# Minibinder mutations against a CheW-like domain

The target is a CheW-like domain-containing protein from Pseudomonadota.

Target sequence: MLFLVFQLDAERYALDAATVTAVLPRVELRRLPQAHAAVAGVFDYRGEVVPVIDLCALALQRPARDAMSTRIVLADYLDRSGGARRLGLLAERVVDTVRLPEEAFAPSGVDQPQARYLGPVARDAHGLLQRIGVRELLPEAVHDLLFVQAAQA

Starting binder sequence: MLEISEETKELLKKLIKVSKSGSTKYDVVKLSSAIFPHLLILDIKIDDKKYAFTVDKDLDVYYQYNVSKKEAEEVFNEVIKKYGKKLLEEIKNQ

The predicted pose of the binder on its target:
């Protein structure tokens, strides 16, 4: 399986590359001042308005740094209700991929309700990798703000 | 998204088909690329100026918010024209 690798501080994370539609640089975003603090904004992707979550704001309570390798990972996934969703993930050190078999990932054995997006762990030539799920990244309130509000308007 | 030349499009098609990342330095230009099946990432440094580009499977080229479209087009097309074939050969041989 192919994984996109990024970092939160010193920790490496693996995202299933099959969910990744595109990787963009820091394109201009329209800010949503009344949104959750982790919402970096929205942008137009081929005629579709796509929300962007700052993973550093979400997980580390700081904005992502304005570095060359800070990029927007565009992910397509099925939400818990089976609805197709598209989300931009603003992440640091989006510079590499790794090919690992699924069995290379072992369960952590630790239940962390505040970090349900944290999955099993693998090792590659550069150290530990924590697998994450896009669906599990969003707090329910943020998911509802981003995807449910338009249906109720 | 950038306007890119037809010559650049043809080189990009070849680059996107390779599935291996590479990093190359040419004179005062640092060209770093990361490629997986349908994406190309290009980080370009020219002296003190930095340019981050990505190319998707449809050859759409994205550039960072703090560079004008005109400057981004000029840099991207010149770098691919000058280094694109060499980058392709280096990535294929890794």

All structures and binding effects described here are predicted by computation, and none has been measured in a laboratory.

## 1. T54->V, Y62->M and Y63->M

The binder mutations T54->V, Y62->M and Y63->M are predicted to weaken binding greatly, so the starting design remains the incumbent. Binder T54 hydrogen-bonds to the backbone of target V23 and lies against target V23, L24 and P25. On the next binder strand, Y62 also covers target L24 and P25, while binder Y63 only grazes the surface.

The candidate cannot be placed reliably on the target, leaving its contacts unknown. Valine lacks threonine's hydrogen-bonding hydroxyl and methionine lacks tyrosine's ring, so any of the three mutations could contribute.

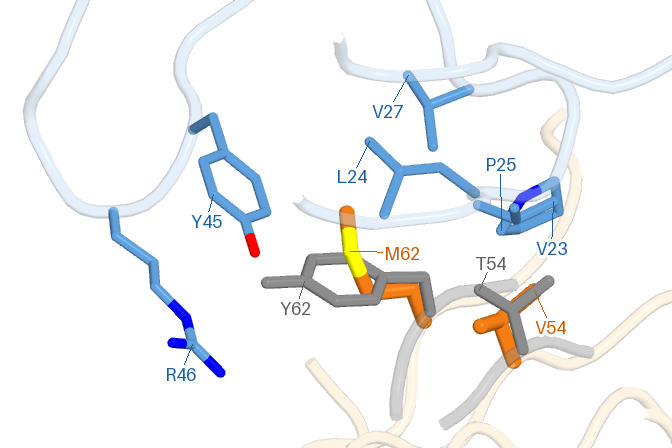
Y62->M and T54->V are shown with old side chains in gray, new ones in orange, and target residues, including V23, L24 and P25, in blue. Dashes in these pictures mark polar contacts in a single prediction; the text follows the consensus of the predictions, so the two can differ.

## 2. D43->I and A52->L

With D43->I and A52->L, the binder is predicted to bind more weakly than the incumbent. Binder D43, a strand residue, rests against target M68 and forms a salt bridge with target R71. Isoleucine keeps the M68 contact but cannot pair with a charge. Binder L52 fits against target P25, M68 and R71, which alanine hardly reaches. The added packing apparently does not make up for the lost salt bridge, although neither mutation is tested alone.

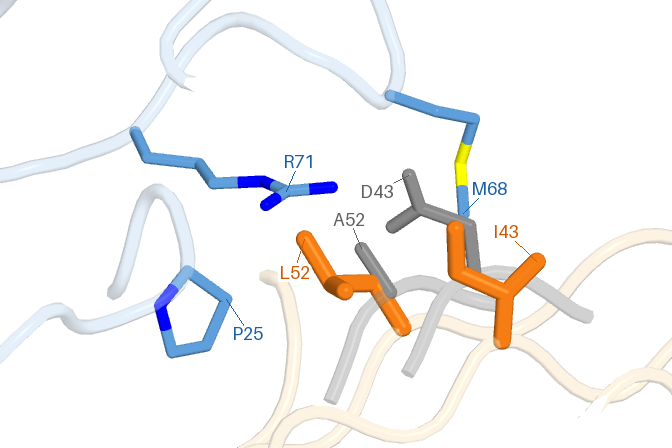
A52->L and D43->I appear beside target P25, M68 and R71.

## 3. I35->D

I35->D is predicted to be neutral and is not kept. In this binder loop, isoleucine has no lasting contact with the target, whereas aspartate forms a salt bridge with target R99. Meanwhile, neighboring binder F36 loses its contacts with target L4, V23 and T97. The gain in charge pairing and the loss of hydrophobic packing may cancel.

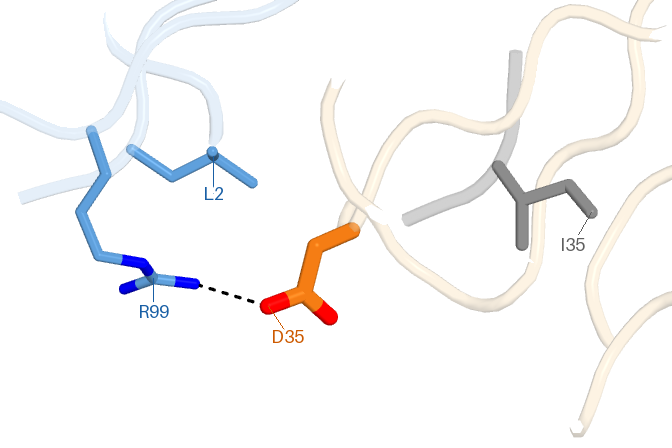
I35->D is shown near target L2 and R99, with the old binder overlaid on the new pose.

## 4. Y63->Q

The calculation strongly disfavors Y63->Q, and the incumbent stands. Binder Y63 only brushes target P25, R26 and V27, and glutamine still brushes P25 and V27. Elsewhere, binder F36 loses contact with target V20. These small differences do not explain so large an effect. One possibility is that the tyrosine supports the binder's own sheet and helps position its neighbors.

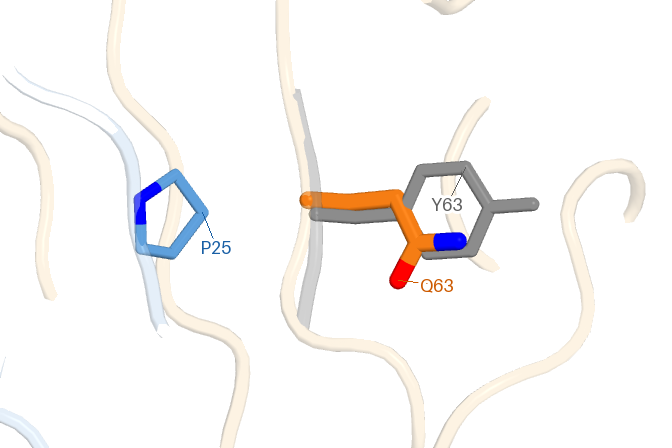
Y63->Q is drawn next to target P25.

## 5. Y26->F

Y26->F comes out about level with the incumbent in the prediction and is not carried forward. The mutation removes a hydroxyl from the binder's first strand. Neither ring makes sustained contact with the target, consistent with the lack of effect.

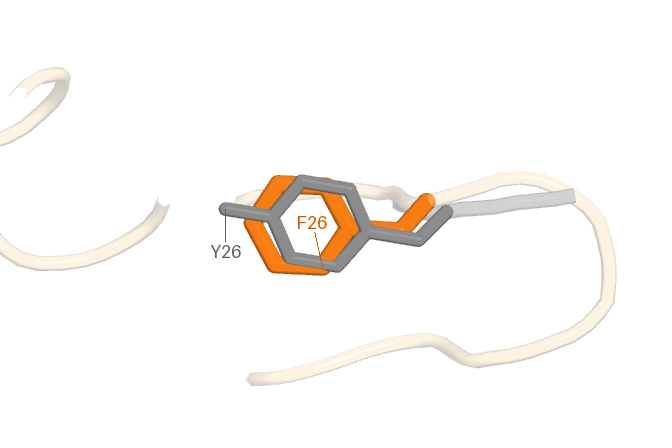
Y26->F is shown with no target residue near enough to draw.

## 6. I41->W, I44->V and A52->W

The candidate carrying I41->W, I44->V and A52->W is predicted to bind much more weakly and is dropped. Binder I41 sits against target V23 and R71, and tryptophan extends this to target L4, V94 and V95. Binder W52 presses against target P25, A67 and M68, while binder position 44 only skims M68 with either side chain.

More contact is therefore no guarantee of a better prediction. Two bulky rings on neighboring strands may crowd the interface, though the contacts do not establish this.

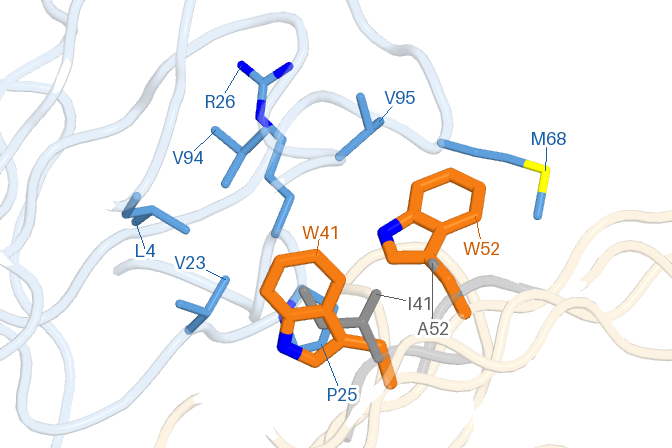
I41->W and A52->W are shown among target residues including L4, V23, P25, M68, V94 and V95.

## 7. F36->L, Y62->L and Y63->S

Together, F36->L, Y62->L and Y63->S are predicted to be deleterious, leaving the incumbent in place. Binder F36 reaches from its loop into a largely hydrophobic patch of target L2, L4, V20, V23 and T97. The smaller leucine retains only V20. Binder L62 still meets target L24 and P25, and binder position 63 stays peripheral.

Lost packing at position 36 is a plausible cause, but candidate 4 suggests that replacing Y63 could also contribute.

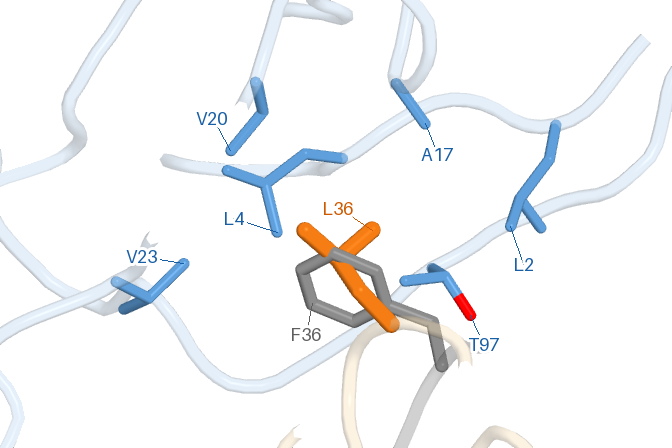
F36->L is shown against target L2, L4, A17, V20, V23 and T97.

## 8. A34->F and Q64->N

A34->F and Q64->N are predicted to strengthen binding, and this candidate becomes the incumbent. On the binder's second strand, A34 scarcely reaches target V95, whereas phenylalanine lies across target V94, V95 and D96. Binder loop position 64 remains at the fringe of target P25 and R26, and binder T54 gives up its contact with target P25.

Covering the two target valines with a hydrophobic ring is the likeliest source of the gain, although A34->F is not tested separately.

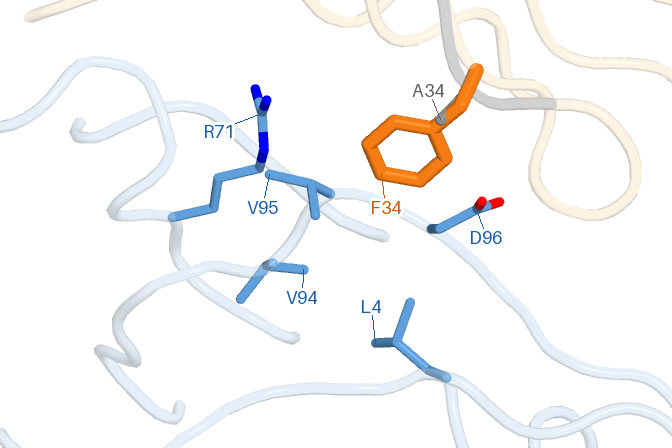
A34->F appears with target L4, R71, V94, V95 and D96.

## 9. D43->P, F53->Y and D56->K

The combination of D43->P, F53->Y and D56->K comes out far behind in the prediction and is discarded. In the incumbent, binder D43 and D56 form salt bridges with target R71 and R46 respectively, and binder F53 has only marginal contact with target P25.

No dependable binding arrangement emerges for the candidate, so the explanation rests on chemistry. Proline removes a charge and may disrupt its strand, while lysine would put a positive charge near target R46.

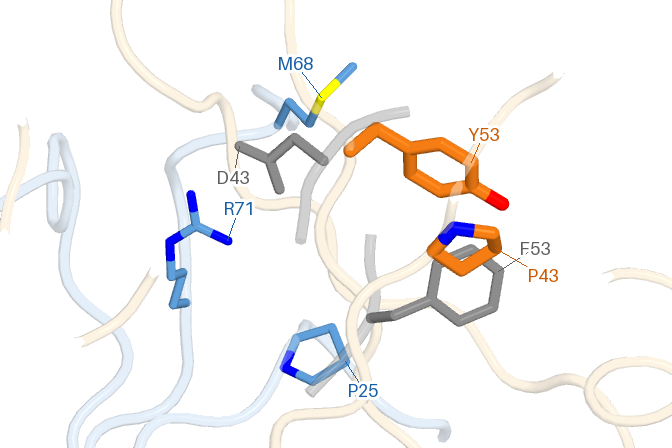
D43->P and F53->Y are shown near target P25, M68 and R71, with the candidate overlaid on the earlier design's pose.

## 10. S21->N, H38->G and I44->V

S21->N, H38->G and I44->V leave predicted binding about unchanged, and the incumbent stays. Binder loop residue S21 grazes target D96, and asparagine grazes both V95 and D96. Binder position 38 has no persistent target contact before or after, and binder position 44 remains at the edge of target M68. Little is gained or lost at the interface.

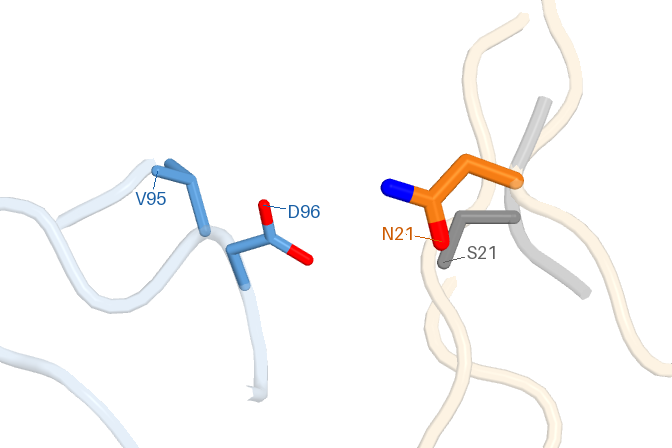
S21->N is drawn beside target V95 and D96.

## 11. L39->V, D43->F and T54->E

L39->V, D43->F and T54->E are predicted to be strongly deleterious, and none is retained. In the incumbent, binder loop residue L39 lies against target A22 and V23, binder D43 pairs with target R71, and binder T54 hydrogen-bonds to the target V23 backbone.

The candidate's placement is too uncertain to assign contacts. Valine has a shorter reach, phenylalanine cannot form the salt bridge, and glutamate would bring a charge against hydrophobic target V23 and L24. Each could play a part.

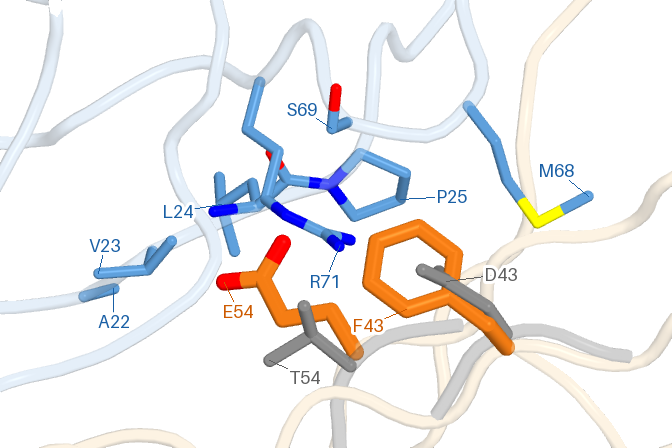
T54->E and D43->F are shown near target V23, L24, M68 and R71, with the candidate superimposed on the earlier design's pose.

## 12. D60->N, Y62->W and Y65->K

The calculation neither favors nor disfavors D60->N, Y62->W and Y65->K as a set, so the incumbent is unchanged. Binder N60 loses the aspartate's salt bridge with target R46. Binder W62 keeps the tyrosine's contacts with target L24, P25 and Y45 and adds V27.

Binder loop residue Y65 lies along target R26, V27, E28 and D66 and hydrogen-bonds to D66. Lysine preserves a backbone-to-backbone hydrogen bond with target R26, but loses V27 and D66 and brings like charges together at R26. The larger ring at position 62 may offset these losses.

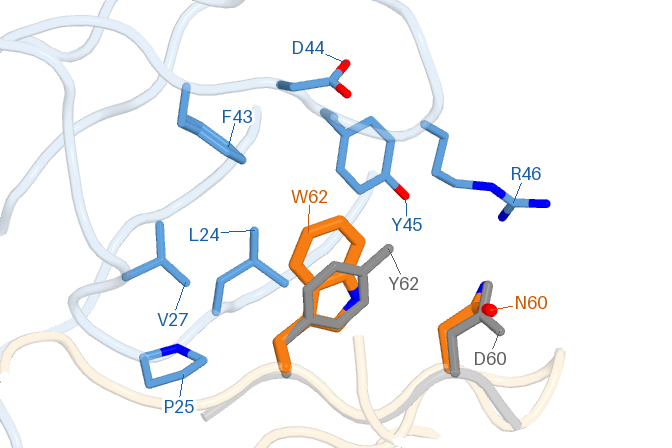
Y62->W and D60->N appear among target residues including L24, P25, V27, Y45 and R46.

## 13. S21->N, V28->K and D60->F

With S21->N, V28->K and D60->F, the candidate is predicted to bind more tightly and takes over as the incumbent. Binder N21 only brushes target D96, as serine does, and binder loop position 28 has no lasting target contact in either form.

The clearest change is at binder strand position 60, where a salt bridge with target R46 gives way to a ring resting against that arginine. Arginine's flat charged group and aliphatic stem both suit aromatic partners, and binder D56 and D58 remain available to balance its charge. This may explain the gain, but the other two mutations cannot be excluded.

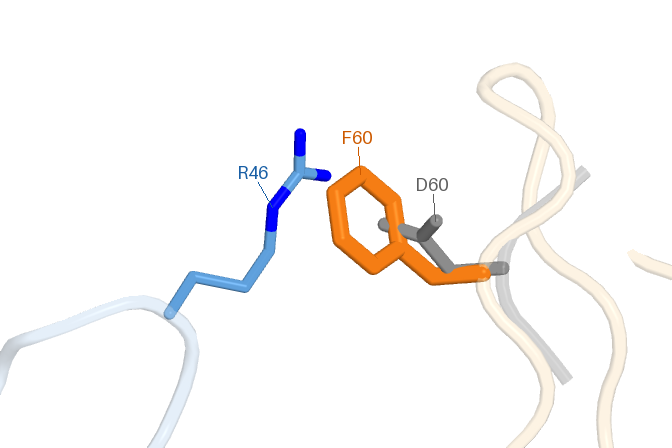
D60->F is shown beside target R46.

## 14. N21->K, I44->V and Y65->K

N21->K, I44->V and Y65->K are predicted to weaken binding and are not adopted. Binder K21 gains close contact and a salt bridge with target D96, while binder V44 remains peripheral to target M68. Binder K65 again keeps the backbone hydrogen bond, loses target V27 and D66, and sits near the positive charge of target R26.

Losing Y65 is the likeliest cost. The same mutation occurs in neutral candidate 12, where the accompanying mutations may compensate for it.

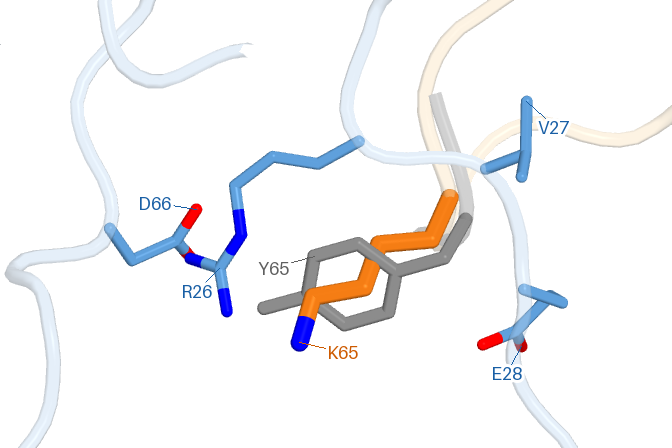
Y65->K is drawn with target R26, V27, E28 and D66.

## 15. E90->Y

E90->Y comes out ahead in the prediction and is carried into the new incumbent. This position lies in the binder's second helix, where neither glutamate nor tyrosine makes sustained contact with the target. Its contacts do not explain the gain, which may arise indirectly through the binder's own structure or charge.

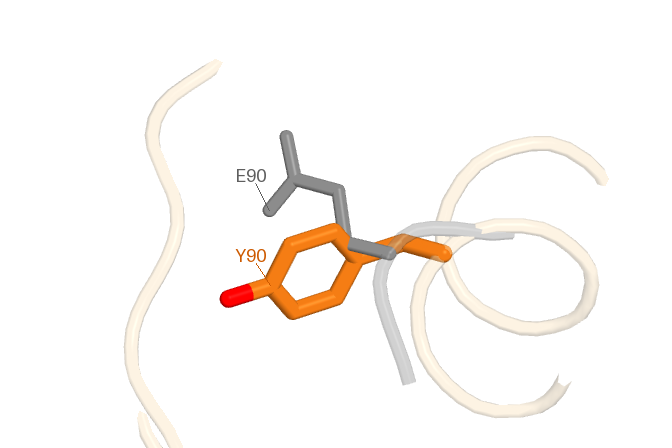
E90->Y is shown with no target residue within drawing range.

## 16. Y62->M

On its own, Y62->M is disfavored by the calculation, so the incumbent keeps its tyrosine. Binder Y62 covers target L24, P25 and Y45. Methionine retains L24 but exchanges the others for target V27 and F43. A flat ring probably suits the proline and tyrosine surface better than a flexible chain does, consistent with tryptophan preserving those contacts in candidate 12.

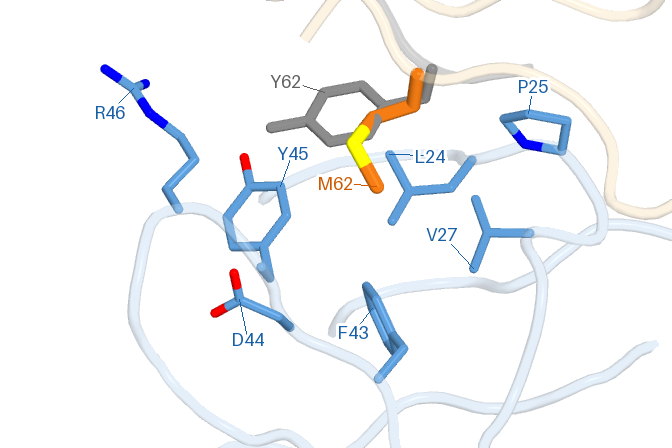
Y62->M appears among target residues including L24, P25, V27, F43 and Y45.

## The final design

Candidate 15 is the best design overall. It carries S21->N, V28->K, A34->F, D60->F, Q64->N and E90->Y and is predicted to bind much more tightly than the starting design. Its interface is modelled with confidence and includes a hydrogen bond from binder N21 to target D96.

Final binder sequence: MLEISEETKELLKKLIKVSKNGSTKYDKVKLSSFIFPHLLILDIKIDDKKYAFTVDKDLFVYYNYNVSKKEAEEVFNEVIKKYGKKLLEYIKNQ

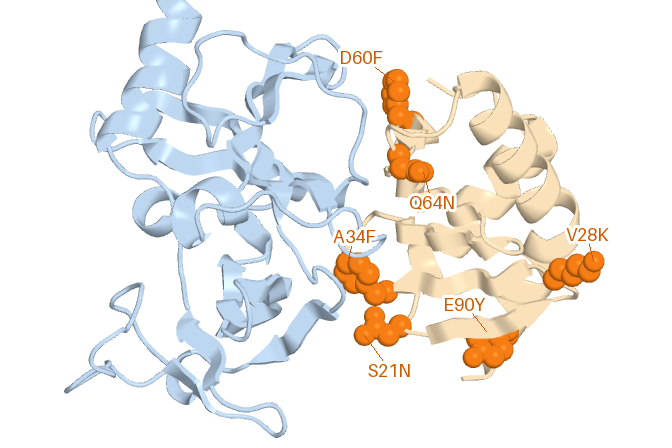
The whole final complex is shown with the target in pale blue, the binder in pale orange, and side chains that differ from the start as orange spheres.

## What this target wants from a binder

The predictions favor aromatic side chains over the target's hydrophobic patches. Binder F34 covers target L4, V94 and V95, binder F36 covers target L4, A17, V20, V23 and T97, and binder Y62 covers target L24, P25 and Y45. Around target V23, the favored designs keep aliphatic binder L39 and I41 and the small, hydrogen-bonding T54. They also keep binder Y65, which hydrogen-bonds to target D66 and the target R26 backbone.

At the target's arginines, the predictions favor acidic partners: binder D43 for target R71, and binder D56 and D58 for target R46. With those in place, R46 accommodates an aromatic neighbor at binder position 60.

The calculation disfavors Y62->M and Y63->Q individually, even though binder Y63 hardly meets the target. It also disfavors combinations that replace binder D43 or T54, shrink F36, or put tryptophan at both 41 and 52. Lysine at binder position 56 or 65, close to a target arginine, warrants caution. New salt bridges at the rim bring no predicted gain in candidates that also give up existing aromatic packing.